# A helical minibinder against SsrA-binding protein

The starting design was an 83-residue minibinder that lay with its third helix across the strands of bacterial SsrA-binding protein.

Target: MAHGQPAPKATVTFATNHKARRDYDILETAEAGVELKGTEVKSIRQHRVTVDDSFARIDEGELFLYNMHVSPYAQGGRANVDPIRPRKLLLHRREIERLQGLLSQKRVTLVPLRLYQAHGLVKVELAVGRGRRQFEKRDRIRERESQRELDRTLRLRQKRG

Starting design: NAFFDALEQVAEKFGLDYDDVLQAAQRAIYRYDKLRGGLPDPENEDFDEEAYYELFMYVIMYMVYELGIDEEELYNAMIRALQ

A model of the two together, with the target as the first chain:
Amino acid sequence: MAHGQPAPKATVTFATNHKARRDYDILETAEAGVELKGTEVKSIRQHRVTVDDSFARIDEGELFLYNMHVSPYAQGGRANVDPIRPRKLLLHRREIERLQGLLSQKRVTLVPLRLYQAHGLVKVELAVGRGRRQFEKRDRIRERESQRELDRTLRLRQKRG
Amino acid sequence: NAFFDALEQVAEKFGLDYDDVLQAAQRAIYRYDKLRGGLPDPENEDFDEEAYYELFMYVIMYMVYELGIDEEELYNAMIRALQ
């Protein structure tokens, strides 16, 4: 069967991670479902969601999305939940195991690229990212080295004083 | 009913135990109910067909997650069986 093009995705995007492609080389992507409370779905469909500081981890064989902020739904009352609670992601178990292997063997991170609607469901496009903010990483490394040298100097002063 | 007949056909197509397929679908429905605070009721006159489609797609996604079968093949098998 000839193909090489994925099926078209739904066009409704609720949030985009504006930092991800700036900060990471995207090695691969995968689509996952997101387990959401009803009030969270309502807020997301109002675009009251951010993923800029989000990341995913595998905990005890399950995939979770952390730091996604979903604003409380105004009429949600007692059904509202913690805006930044971890959310379970639904991804094929074989893929979760493969991602576990990548995470354990390589210096990569799981980050969401966008939150969107597909087939009437809220889905997340997850990326396996390798840090490409070398400029900022180099600056941070140099800063740490300078900080260690400064700390050494200050400790010598402390001993004298 | 047509849904349970479809699950039986899915089990046969993918070489799965029918009870495993049925339980995955039932767990999917249960989790959707807990997450969304209810199930769409086709007997209501204000029945929300979009919510029902969401439930159907959620069940597909959850069964893929639990049973390790291909999502597109499962969707196509279910749609064919429900026709």

On that helix, binder Y58, M61 and Y65 surrounded target L90, while M57 and M61 covered target L121. Helix 2 set L35 against the target loop around E35. Salt bridges joined binder R31 to target E35, binder E54 to target R45, and binder E71 to target K123.

All structures, and the effect of every sequence change, were computed rather than measured. Each round made its swaps in the current lead, the best binder design up to that point.

## The E35 loop and the K123 edge

Round 1 made Y58N/Y62R in helix 3. Y58 had hydrogen-bonded to target E35 and rested on target L90, and Y62 had grazed both. Given these swaps, the variant was expected to fall far short of the starting design in binding. Neither new residue kept a stable contact, and the binder sat differently. Replacing two aromatic rings with polar side chains probably left too little to cover the leucine.

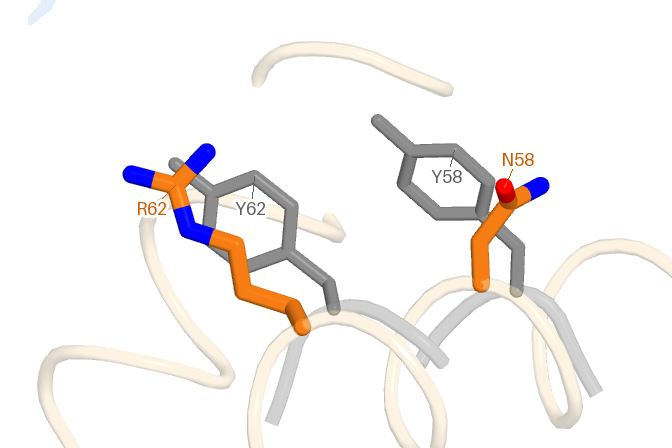
Y58N/Y62R, with the old binder laid onto the new pose, old side chains gray and new ones orange; target residues, blue in close-ups, are too distant to be drawn. The close-ups each come from a single predicted structure, whose polar contacts are dashed; the text goes by what most predictions agree on, which may be fewer bonds.

Round 2 tried L35M/V64K. L35 had lain against target E35 and L36, with a backbone hydrogen bond to target G38, while V64 had brushed target H92. Predicted binding worsened sharply. M35 kept the leucine's contacts and added target K37. K64 formed a salt bridge with target E31 but approached the like-charged target K123, and binder Y58 came off target L90. Repulsion and disturbed packing may have outweighed the new bridge.

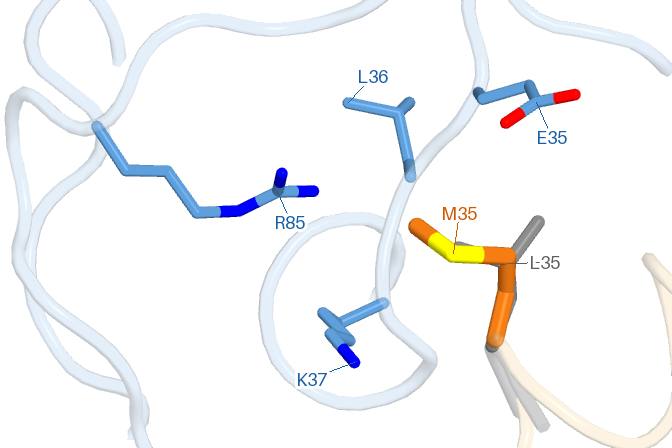
L35M beside target E35, L36, K37 and R85.

Round 3 introduced R36N/E71D. R36, in helix 2, had only skimmed target L36, K37, G38 and V41. E71, in helix 4, had paired with target K123 while lying near the acidic target E31. For this pair, predicted binding was higher, and the variant became the current lead. The pose shifted, and N36 hydrogen-bonded to the backbone of target G38. D71 kept the salt bridge, gained a hydrogen bond to target H119, touched target L121 and no longer crowded target E31. Shorter polar side chains seemed to suit both edges, though their contributions could not be separated.

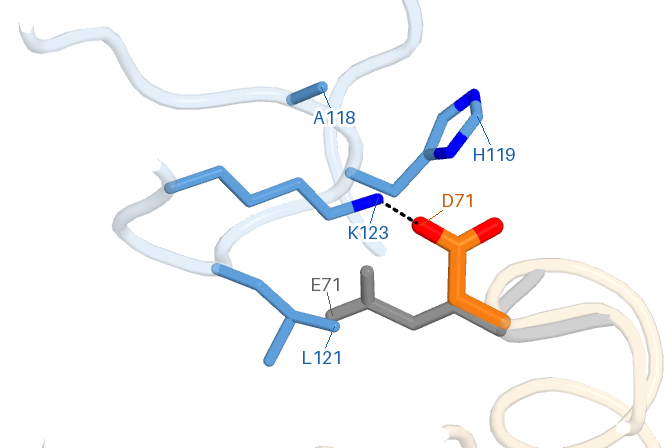
E71D with target A118, H119, L121 and K123, the old binder laid onto the new pose.

## Helix 3 from H92 to R45

Round 4 made Y65I/G68N. Y65 now hydrogen-bonded to target E31 and covered target A32, G33, L90 and L91, while loop residue G68 lightly touched target H92. Against the current lead, the prediction was far weaker binding, and the binder could not be placed reliably. Isoleucine lacks tyrosine's flat ring and hydroxyl, and replacing glycine may also have strained the loop.

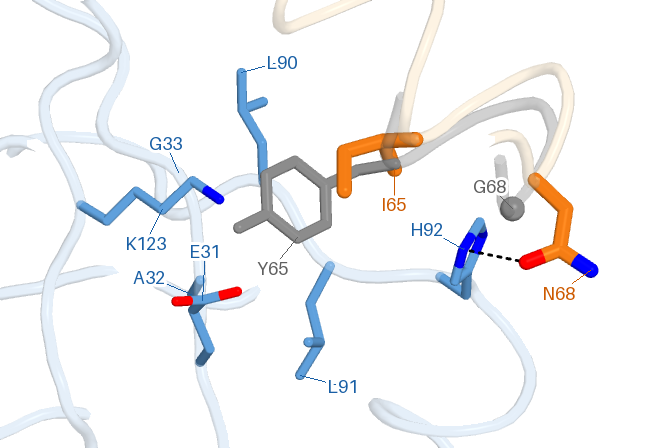
Y65I/G68N with target E31, A32, G33, L90, L91, H92 and K123.

Round 5 tested M57A/Y75M. M57 had rested on target G120 and L121, and Y75, in helix 4, had no lasting target contact. By the model's reckoning, the variant bound about as well as the current lead, which stayed in place. A57 only grazed the methionine's partners, but M75 reached target L121, perhaps making up for the lost packing.

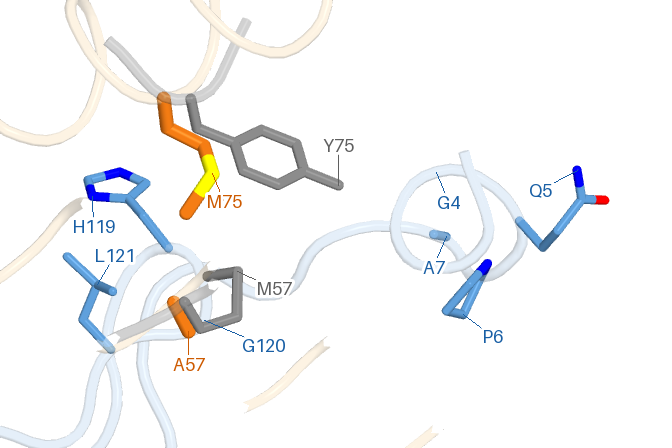
M57A/Y75M near target Q5, P6, H119, G120 and L121.

Round 6 brought in E50R/E54Y. E50 had no regular partner on the target, whereas E54 had formed the salt bridge with target R45. Given these swaps, the variant was expected to bind far less well than the current lead. No dependable pose emerged. Removing two acids and adding an arginine probably made this end of helix 3 a poor match for the basic target helix carrying K42 and R45.

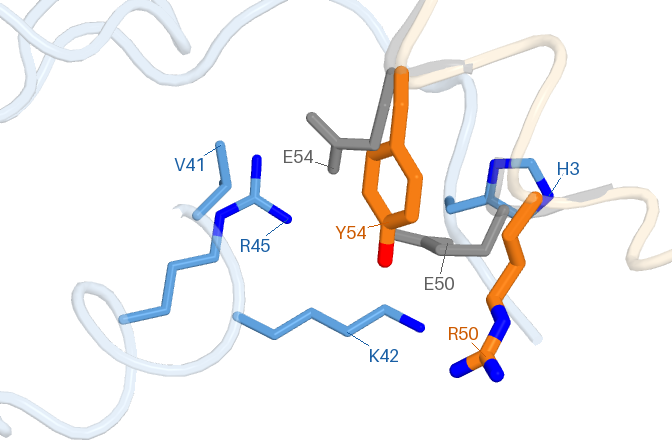
E50R/E54Y near target V41, K42 and R45, the variant laid onto the earlier design's pose.

Round 7 made Y65W/Y75V, changing the tyrosine that spanned target E31 to G33, L90 and L91, and the one without a fixed partner. Predicted binding worsened. W65 covered the same patch, reached target K123 and hydrogen-bonded to the backbone of target E31 and L90, while V75 met target L121. However, binder M61 lost target L121 and binder L35 lost target L36. The larger ring may have gained its contacts at the expense of the fit elsewhere.

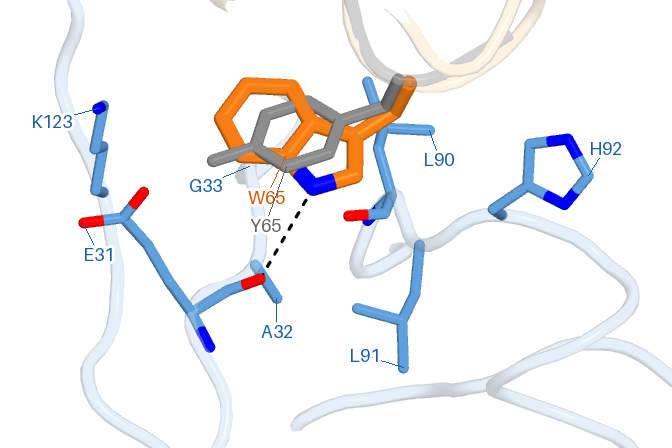
Y65W with target E31, A32, G33, L90, L91, H92 and K123.

Round 8 tried Y53W/M57Q. Y53 had no persistent contact in the current lead, and M57 had covered target G120 and L121. For this variant, modelled binding was lower. W53 found no partner, Q57 retained only target G120, and binder D71 lost its contacts with target H119 and L121. Since alanine had been tolerated at 57 alongside Y75M, a polar amide beside the leucine seemed a likelier problem than lost bulk alone.

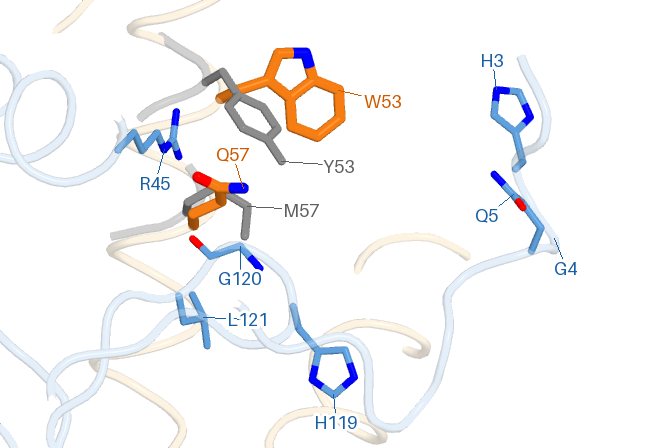
Y53W/M57Q near target Q5, R45, H119, G120 and L121.

Round 9 combined E54K/Y65W, replacing the acid paired with target R45 and the tyrosine over target G33 and L90. Relative to the current lead, the variant was predicted to be much weaker, and its placement was uncertain. W65 had still allowed a defined complex in round 7, so suspicion fell on K54, which would put a positive charge opposite the arginine.

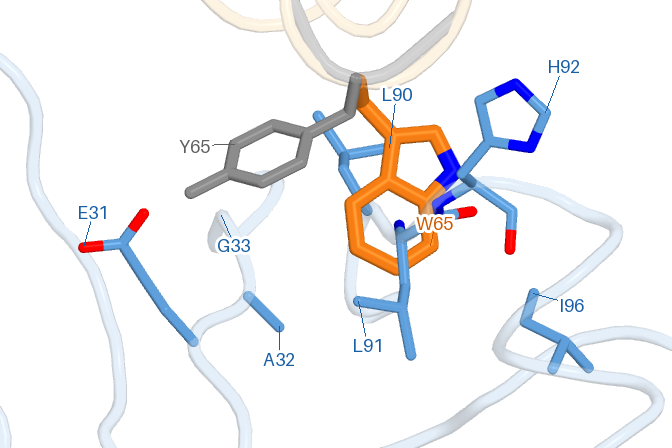
Y65W near target E31, G33, L90, L91 and H92, the variant laid onto the earlier design's pose.

## Around L90 and L121

Round 10 made Y62H/L67T in helix 3. Y62 had leaned on target L90, and L67 had just reached target H92. The model rated the variant a far weaker binder than the current lead. H62 stayed on the leucine and added a hydrogen bond to target E35, while T67 lost touch with the target. Binder Y65 lost its hydrogen bond to target E31, and binder L35 came off target L36. These modest changes did not fully explain so large a drop.

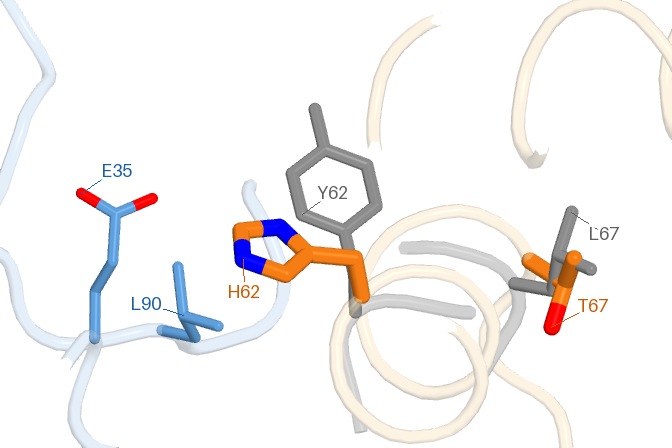
Y62H/L67T with target E35 and L90.

Round 11 tested E54D/M61L. E54 had paired with target R45, and M61 had sat against target G33, L90 and L121. Given these swaps, the variant was expected to roughly equal the current lead in binding, and it was not carried forward. D54 kept the salt bridge, L61 kept the methionine's partners, and binder I60 came onto target L121. Preserving the charge at one site and the hydrophobic character at the other apparently sufficed.

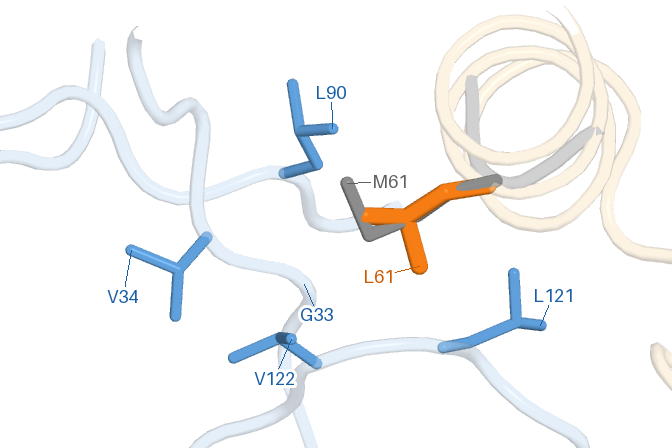
M61L with target G33, V34, L90, L121 and V122.

Round 12 introduced Y65H/Y75K. Y65 had bonded to target E31 and covered the strand surface beside it, while Y75 had no consistent contact. Computed binding worsened greatly, and no convincing arrangement was found. Histidine is smaller and more polar than tyrosine and may have covered that surface poorly. K75 could also have been unwelcome near target L121, which methionine and valine had reached from this position.

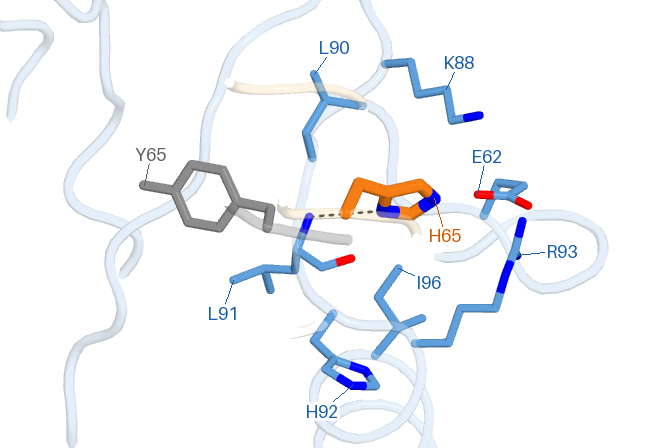
Y65H near target K88, L90, L91, H92 and R93.

Round 13 made Y58M/M61A. Y58 had lain against target E35 and hydrogen-bonded to it, and M61 had pressed on target G33, L90 and L121. For this pair, predicted binding was higher, and the variant became the current lead, retaining R36N/E71D. The new residues touched little: M58 skimmed target L36, and A61 skimmed target L90 and L121. Their neighbours gained, as binder Y62 hydrogen-bonded to target E35, binder R31 settled against that glutamate, and binder I60 met target L121. Less bulk in the middle may have let helix 3 seat better, although neither swap was tested alone.

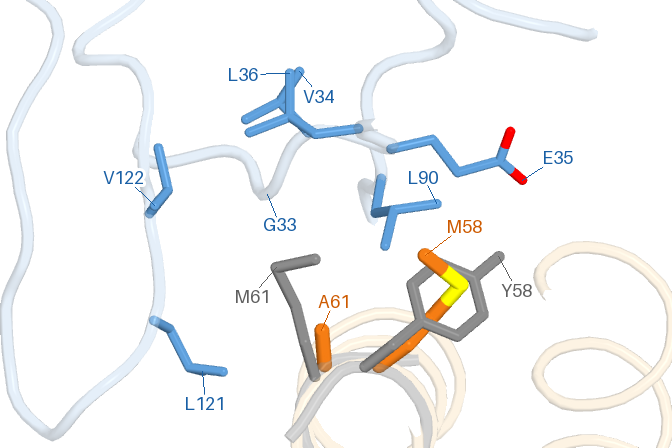
Y58M/M61A with target G33, V34, E35, L36, L90 and L121.

## The G38 helix and the neighbouring strands

Round 14 tried L35Y/N36S in helix 2. L35 had rested against target E35 and K37, and N36 had bonded to the backbone of target G38. Compared with the current lead, predicted binding was far weaker, with no trustworthy pose. Tyrosine may have been too bulky against the loop, or serine too short to make asparagine's hydrogen bond.

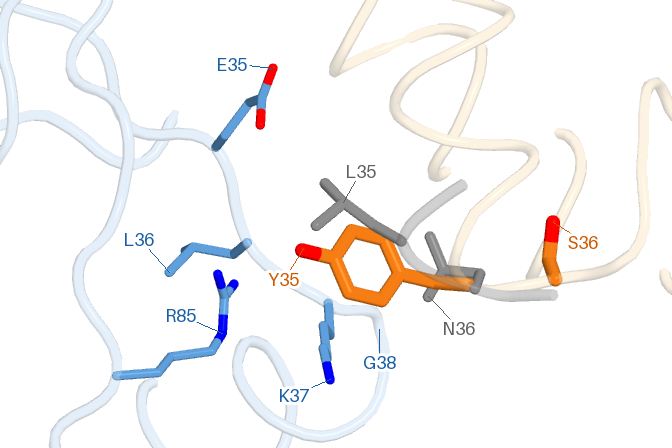
L35Y/N36S near target E35, L36, K37, G38 and R85, the variant laid onto the earlier design's pose.

Round 15 tested E50D/I60L. E50 had brushed target K42, and I60 had lain on target L121. By the model's reckoning, the variant was about as good a binder as the current lead, which was kept. D50 had no lasting contact and L60 only grazed target L121, but binder V64 came onto that leucine, plausibly compensating.

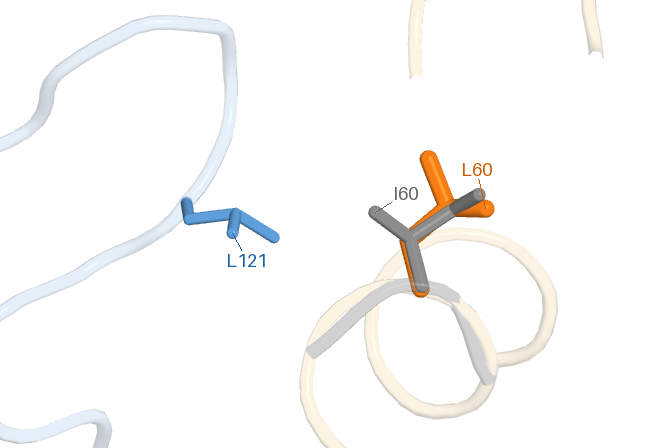
I60L beside target L121.

Round 16 paired E54N/I60L. In the current lead, E54 only lightly touched target V41, while I60 covered target L121. Given these swaps, the variant was expected to fall far short of the lead in binding, and its position could not be settled. I60L had been tolerated in round 15, which pointed to E54N. The slight contact did not explain this, but an acid may have mattered near target K42 and R45 even without a stable salt bridge.

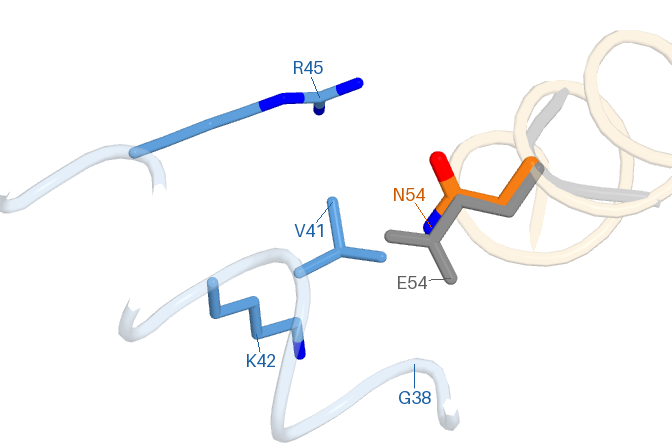
E54N near target G38, V41, K42 and R45, the variant laid onto the earlier design's pose.

Round 17 made A61F/E72D. A61 had skimmed target L90 and L121, and E72, in helix 4, had rested against target H119. Predicted binding worsened sharply. F61 contacted target G33, L90, L121 and K123, and D72 hydrogen-bonded to target H119, but the pose shifted. Despite new salt bridges to target K42 and R45, binder M57 lost target G120, binder I60 lost target L121, and binder Y65 lost its bond to target E31. The rigid ring probably displaced helix 3, though E72D may have contributed.

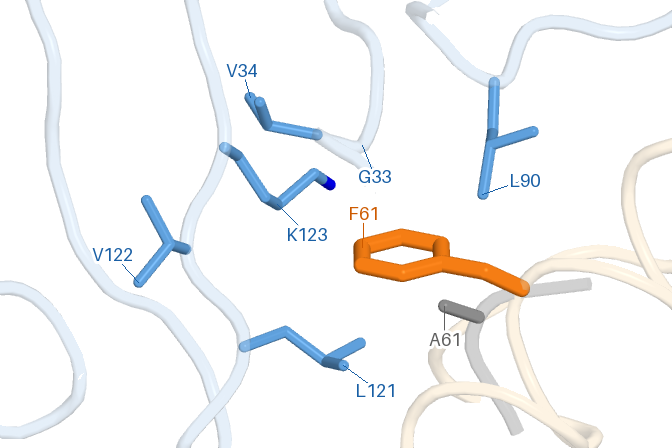
A61F with target G33, V34, L90, L121, V122 and K123.

## What this target wants from a binder

The best design came from round 13 and carried R36N/Y58M/M61A/E71D. It was predicted to bind far better than the start, with a confidently modelled interface.

Final design: NAFFDALEQVAEKFGLDYDDVLQAAQRAIYRYDKLNGGLPDPENEDFDEEAYYELFMMVIAYMVYELGIDDEELYNAMIRALQ

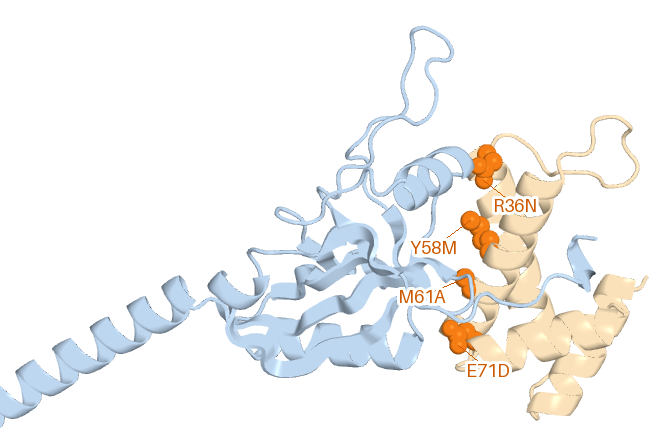
The whole final complex, with the target pale blue, the binder pale orange and side chains that differ from the start as orange spheres.

The predictions favor two binder tyrosines around target L90, with Y65 hydrogen-bonding to target E31 and Y62 to target E35. Every variant that replaced either fared worse, though each carried a second swap. Between target L90 and L121, they favor a small or flexible hydrophobic residue at binder position 61, with alanine doing best when paired with M58. Nonpolar side chains at binder positions 57 and 60 suit target L121.

At the edges, the predictions favor binder R31 and L35 against the target's E35 loop, N36 at the backbone of target G38, and D71 between target H119 and K123. Binder position 54 appears to need an acid, facing the target's basic helix.

They argue against a neutral or positive residue at 54, a large ring at 61, and probably glutamine at 57 or lysine at 64. Extra contacts from one large side chain were a poor guide, since the predictions favored designs in which the neighbouring residues also stayed seated.